Client: The target is chorismate mutase from Thermotogae, with this sequence: MIAIRGATSVDKNEKEEIMKKSIELFEQIQKQNYINSITSIIVSVTKDITAYNPATAIRYEENLINTPLMCVQEAEMDNSPKGIIRVLIHCDSATQKHVYLHRAKELRPDLEDFNV

The starting nanobody, numbered sequentially like the target, is: QVQLQESGGGLVQAGGSLRLSCAASGGPFNPKLMGWFRQAPGKEREFVAASNEVDDKTYYADSVRGRFTISRDNAKNTVYLEMNSLKPEDTAVYYCAANLLGTRRYYDEERYKFWGQGTQVTVSS

The predicted pose of the binder on its target:
Amino acid sequence: MIAIRGATSVDKNEKEEIMKKSIELFEQIQKQNYINSITSIIVSVTKDITAYNPATAIRYEENLINTPLMCVQEAEMDNSPKGIIRVLIHCDSATQKHVYLHRAKELRPDLEDFNV
Amino acid sequence: QVQLQESGGGLVQAGGSLRLSCAASGGPFNPKLMGWFRQAPGKEREFVAASNEVDDKTYYADSVRGRFTISRDNAKNTVYLEMNSLKPEDTAVYYCAANLLGTRRYYDEERYKFWGQGTQVTVSS
Repeated sequence: MIAIRGATSVDKNEKEEIMKKSIELFEQIQKQNYINSITSIIVSVTKDITAYNPATAIRYEENLINTPLMCVQEAEMDNSPKGIIRVLIHCDSATQKHVYLHRAKELRPDLEDFNV
Repeated sequence: QVQLQESGGGLVQAGGSLRLSCAASGGPFNPKLMGWFRQAPGKEREFVAASNEVDDKTYYADSVRGRFTISRDNAKNTVYLEMNSLKPEDTAVYYCAANLLGTRRYYDEERYKFWGQGTQVTVSS
């Protein structure tokens, strides 16, 4: 079992924007990876995202029947970026490509990143 | 690397029938989604039919509903397309496709990670 990480941003705290960006993020993770099965998904949102639950969008659009999904609020820190949706996918996958979209591309991964 | 191979294509008169098969080789393979797409000369590849193991349902493009039947042998990871009442408009290269995960977007070719090379079906009037 491995974990795949992803993040994206929303420009507005609105249902349609949150749905679109959440679905786009999960779609890109699936396109960039060979995921065999998913064990669980944890979704986090920054405090300013309240209009819709990204986990609901992902569950319905991706037909994730019986896959545990949980949405949590990301801890608020000084200088934290606004409008960020993150996902952590525990899965069986032949690949482990983490996906960062839109403003989330500017975030550093939680993984160590060394230039060789 | 897993490879998909179509068979059963050919030339048939309008109103006739064909049965296409698609078998996987090259290793263990347990896809939750298997389907068929087709591409006529000069046109974009289009969805034909899918079998989604996650919800135990089959899906069809409107143009083939009632004439084509997709079926699946899960033990062999083989998918079939039974095509009846064939029309000249069904003339195309037919592609088998698969994905390890199921999806509600069974009609979207980008969701399919594995593809066969295609088999020609020609329906003469």

Consultant: All structures and effects here are computed, not measured, with each outcome resting on how a model rates the predicted interface.

Client: What does F29T do, in the binder's CDR1?

Consultant: Predicted affinity increases. The starting design has no reliable placement on the target, whereas this one does, with T29 just brushing the target's N36. So faint a contact hardly explains the gain; removing the bulky ring may let the loop settle. This becomes the best design so far.

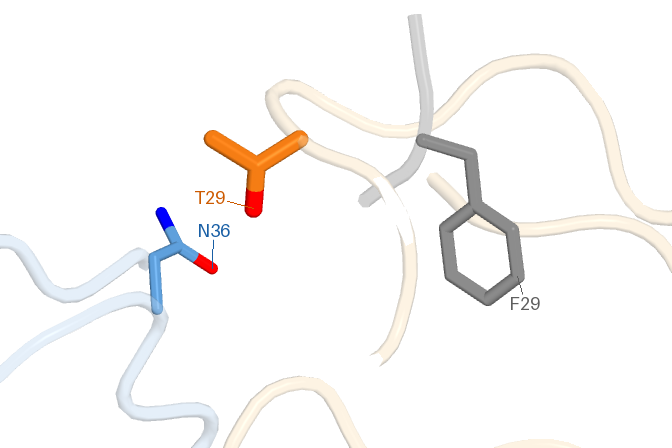
F29T near the target's N36, with the old binder laid onto the new pose, the old side chain in gray, the new in orange and target residues in blue. These views use one predicted model apiece and draw its polar contacts as dashes; only those that persist from model to model count as bonds in the text.

Client: And K113Q, in CDR3?

Consultant: It decreases predicted affinity, so K113 stays. The lysine hydrogen-bonds to the target's backbone at Q30, K31 and N33, where a helix gives way to a loop, and rests against K31 and Y34. With glutamine, the pose becomes uncertain. Carbonyls at a helix end welcome positive charge, which probably favors lysine over a shorter, neutral amide.

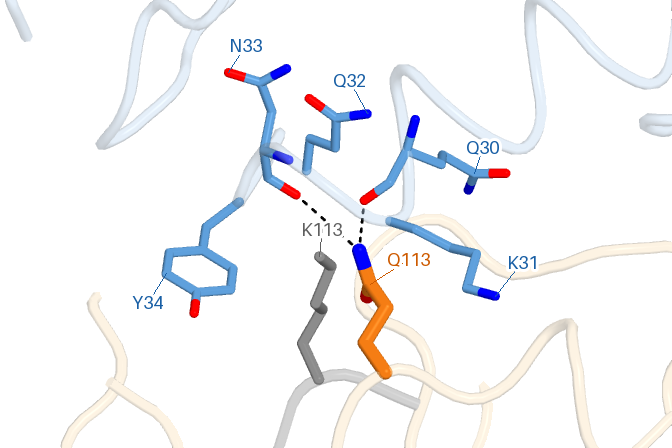
K113Q beside the target's Q30, K31, Q32, N33 and Y34.

Client: What about N52S, in CDR2?

Consultant: Predicted affinity is essentially unchanged. The binder's N52 only grazes the target's N63, and serine makes no consistent contact, so there seems little to lose. The swap is not kept.

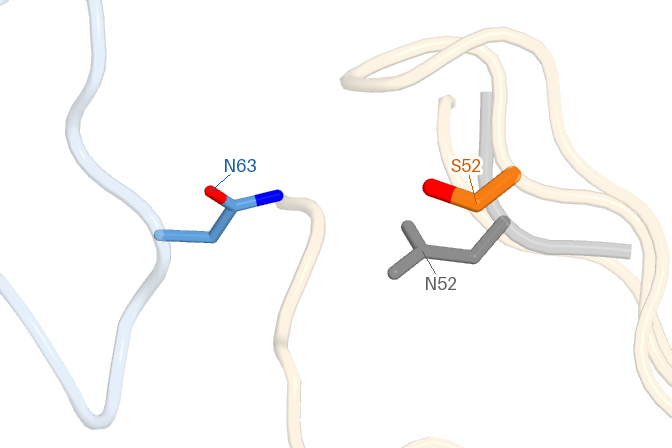
N52S near the target's N63.

Client: How does T103K fare, in CDR3?

Consultant: There is a large decrease in predicted affinity. The binder's T103 hydrogen-bonds to E62 on a target helix, and with lysine the model cannot place the binder reliably. A positive charge near glutamate sounds attractive, but the long chain may not fit where a compact hydroxyl group does. T103 stays.

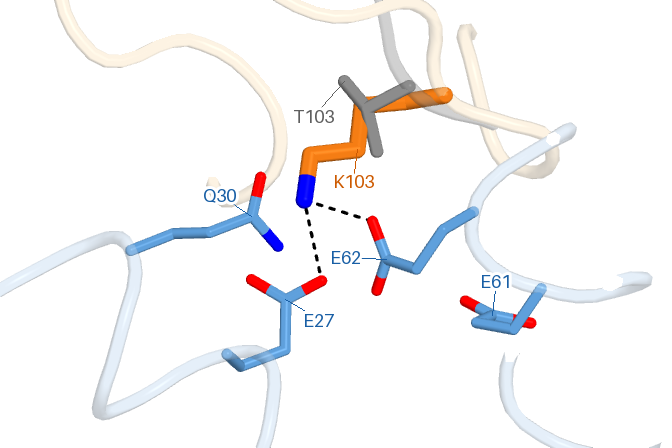
T103K with the target's E27, Q30, E61 and E62.

Client: What happens with F114L, also in CDR3?

Consultant: Predicted affinity decreases sharply. The binder's F114 lies against the target's Y34, while the leucine design has no dependable pose and is dropped. Both side chains are hydrophobic, so shape may matter: branched leucine has no flat face to offer the tyrosine ring.

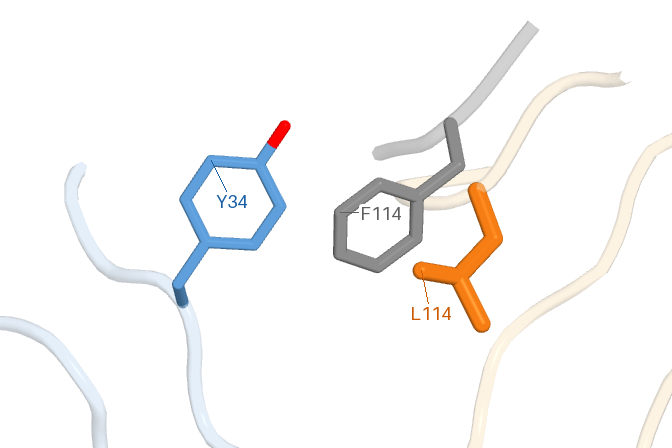
F114L next to the target's Y34.

Client: Suppose CDR3 takes L101I/R104M?

Consultant: The pair leaves predicted affinity about level. The binder's L101 nestles against the target's I35, S37 and I38, whereas isoleucine here touches only I35. The binder's R104 hydrogen-bonds to the backbone of target Y60 and lies along Y60, E61 and N63; methionine gives up that bond and leans on E62 and N63. A long, flexible chain may be an adequate substitute, though the two effects cannot be separated. Neither swap is kept.

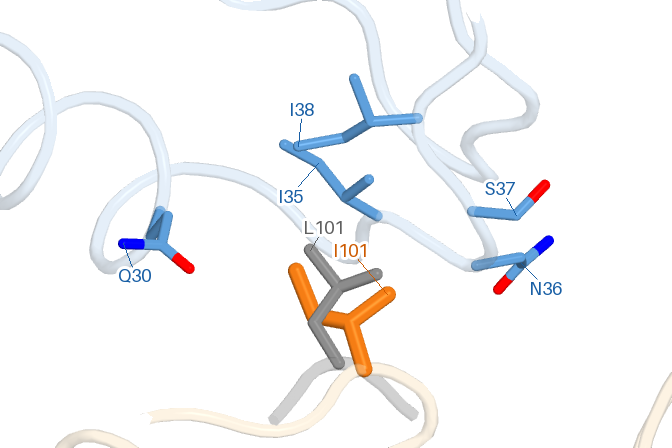
L101I among the target's Q30, I35, N36, S37 and I38.

Client: And P28T/E110R, in CDR1 and CDR3?

Consultant: Together they decrease predicted affinity, and the pose is no longer trustworthy. The binder's P28 sits against the target's N36, and its E110 forms a salt bridge with the target's K31. Arginine would turn that attraction into repulsion, and losing proline could loosen CDR1. Either might be responsible, and both are set aside.

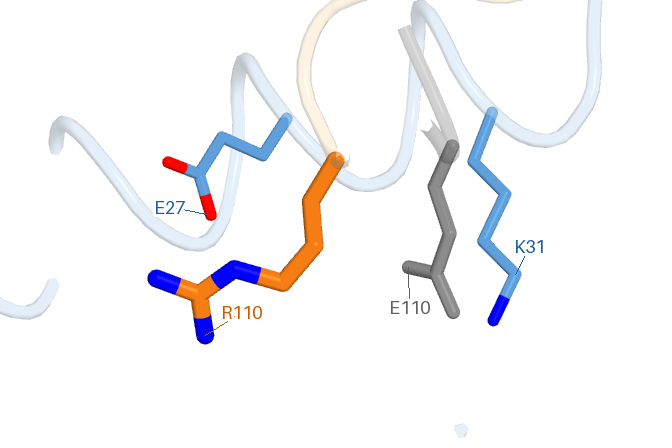
E110R near the target's E27 and K31.

Client: What does L101I do alone?

Consultant: No real change in predicted affinity results. Isoleucine keeps the contacts with the target's I35 and S37 and trades I38 for Q30. This partly hydrophobic patch appears to accept either side chain, and L101 remains.

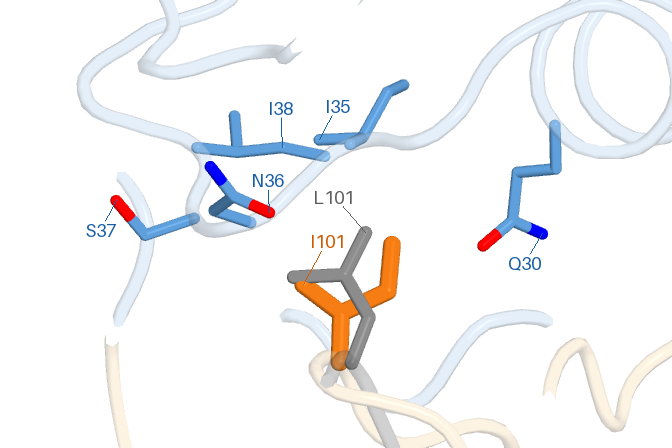
L101I on its own, with the target's Q30, I35, N36, S37 and I38.

Client: How about V54I, in CDR2?

Consultant: Predicted affinity holds steady. Both residues rest on N63 in a target loop, and the isoleucine design adds a hydrogen bond to it from the binder's backbone. That extra bond brings no evident benefit, so V54 stays.

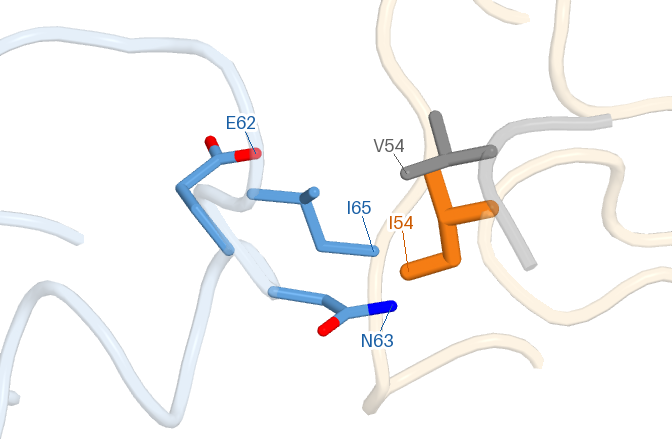
V54I beside the target's E62, N63 and I65.

Client: What comes of D55E/F114N, in CDR2 and CDR3?

Consultant: This design increases predicted affinity. The binder's D55 hardly reaches the target's N63, but the longer glutamate lies against it and forms a hydrogen bond. N114 keeps the contact with the target's Y34 and adds a hydrogen bond, perhaps because its amide is both flat and polar. Elsewhere, the binder's Q1 and L100 now meet Y34, and its V54 meets the target's I65. This comparison cannot divide the credit, and both swaps join F29T in the best design so far.

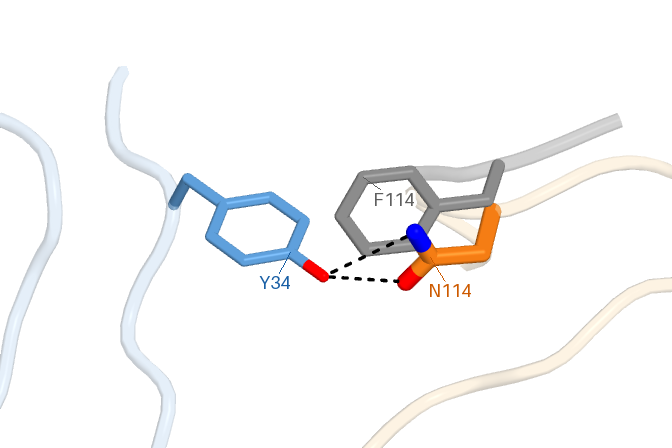
F114N against the target's Y34.

Client: And L100S/L101P, in CDR3?

Consultant: Predicted affinity decreases steeply, with no convincing pose left. The binder's L100 covers the target's Y34 and N36, while L101 covers I35, S37 and I38. Serine and proline offer less surface, and proline also constrains the backbone, so the loop may no longer fit this stretch. Which swap matters more is unclear, and neither is kept.

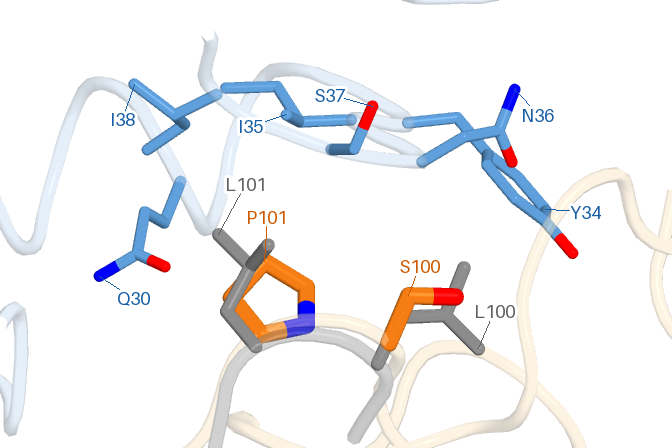
L100S/L101P with the target's Q30, Y34, I35, N36, S37 and I38.

Client: What about R104V/D108G, in the same loop?

Consultant: They bring a large decrease in predicted affinity. In the best design so far, R104 hydrogen-bonds to the target's Y60 backbone and to N63, and lies against both. The binder's D108 sits near a like charge, the target's E27, so removing it might seem helpful, yet the pose becomes unreliable. Valine may lack the reach of arginine or methionine, or glycine may make the loop too floppy. Both are discarded.

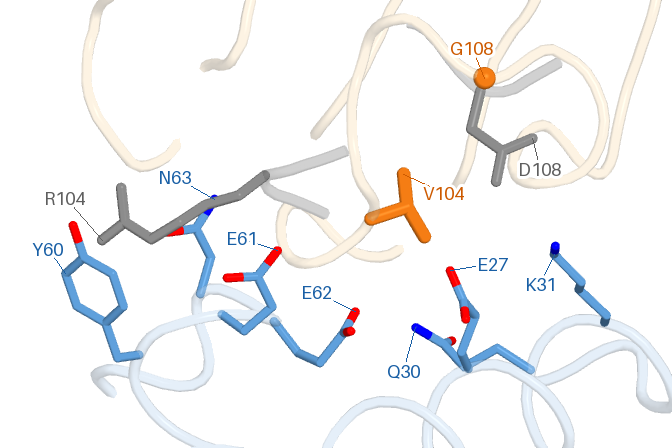
R104V/D108G laid onto the earlier design's pose, with the target's E27, Q30, K31, Y60, E61, E62 and N63.

Client: How does N52F/T103S do, across CDR2 and CDR3?

Consultant: Predicted affinity decreases greatly, and the binder's placement is in doubt. At this stage its N52 only skims the target's N63, and its T103 skims E61, E62 and N63, so lost contacts explain little. Phenylalanine might crowd the loops, or threonine's methyl group might help shape CDR3. The pair is not carried forward.

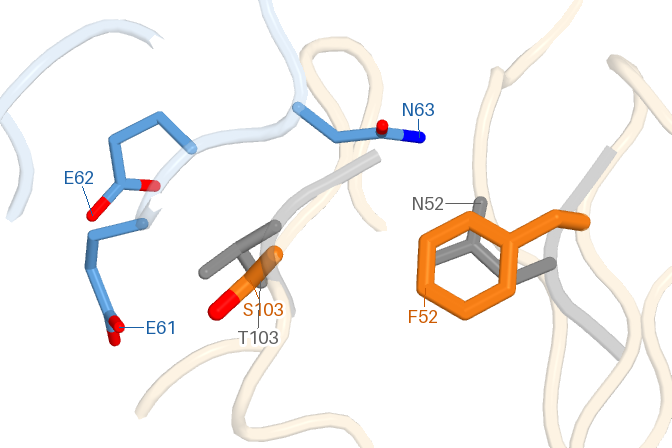
N52F/T103S near the target's E61, E62 and N63.

Client: And L100N/N114F, both in CDR3?

Consultant: Predicted affinity stays about where it is. N100 gains a hydrogen bond to the target's N36 but leaves Y34, while the restored F114 touches Y34 without hydrogen-bonding to it. The binder's L101 picks up the target's Q30, and its T103 bonds to the E61 backbone and N63. However, the binder's G102 and R104 lose their bonds to N63, and V54 loses the target's I65. Gains and losses may cancel, and the best design so far stands.

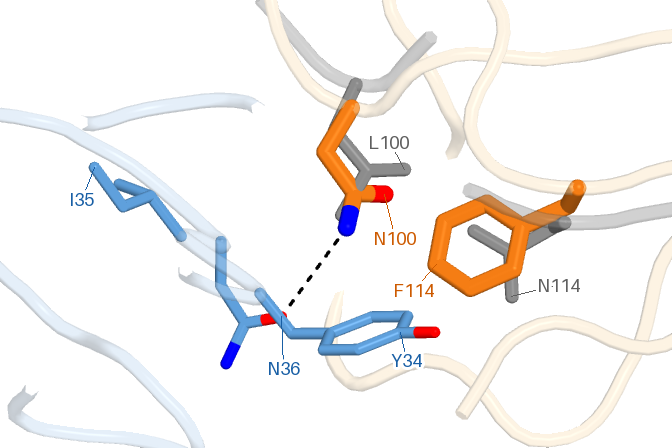
L100N/N114F with the target's Y34, I35 and N36.

Client: What does L100N do by itself?

Consultant: It produces a large increase in predicted affinity and is kept. Where leucine simply rests on the target's Y34 and N36, asparagine hydrogen-bonds to N36 and the backbone of I35, suggesting that this spot at the start of a strand prefers a polar partner. The binder's V2 backbone also bonds to Y34 and its R111 to the target's Q30, though L101 loses touch with S37. This design differs from the previous one only at binder position 114, so with N100 present, the predictions favor asparagine there over phenylalanine.

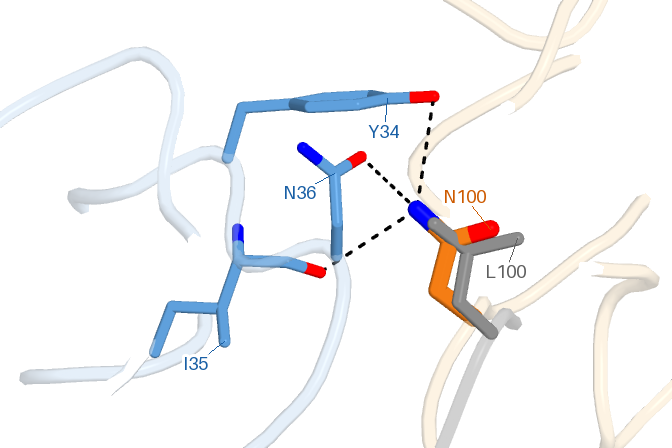
L100N on its own, beside the target's Y34, I35 and N36.

Client: Which design is best overall?

Consultant: The one carrying F29T/D55E/L100N/F114N. Its modelled interface is confident, and its predicted affinity is far above that of the start.

Its sequence is: QVQLQESGGGLVQAGGSLRLSCAASGGPTNPKLMGWFRQAPGKEREFVAASNEVEDKTYYADSVRGRFTISRDNAKNTVYLEMNSLKPEDTAVYYCAANNLGTRRYYDEERYKNWGQGTQVTVSS

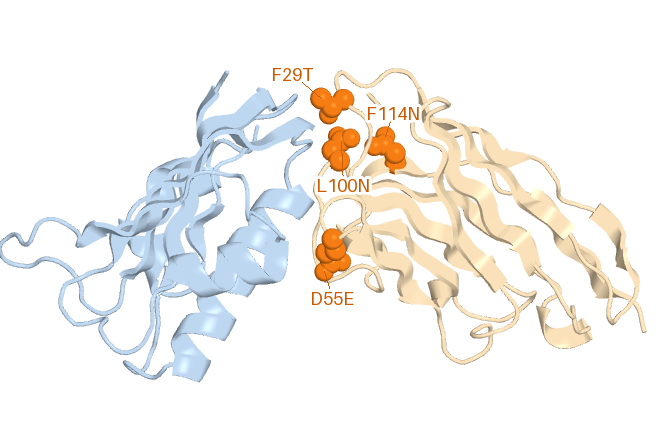
The whole final complex, with the target pale blue, the binder pale orange and side chains that differ from the start as orange spheres.

Client: So what does this target want from a binder?

Consultant: The predictions favor an interface carried mostly by CDR3. Against the target's stretch from Y34 to I38, they favor small amides at binder positions 100 and 114 for hydrogen bonding, with leucine or isoleucine at 101. Around the target's Q30 and K31, they favor lysine at binder position 113, facing the backbone at the helix end. The final model also pairs the binder's D108 and E110 with the target's K31, and its R105 and R111 with the target's E61 and E62 respectively, though those salt bridges are not tested singly.

Along the target's Y60 to N63, the favored binder residues are threonine at 103 and a long side chain at 104, with glutamate at 55 possibly helping. In CDR1, threonine is preferred to phenylalanine at 29.

The binder swaps to avoid, on these predictions, are K113Q, T103K and F114L, along with the pairs P28T/E110R, L100S/L101P, R104V/D108G and N52F/T103S, where the harm cannot be assigned to either member.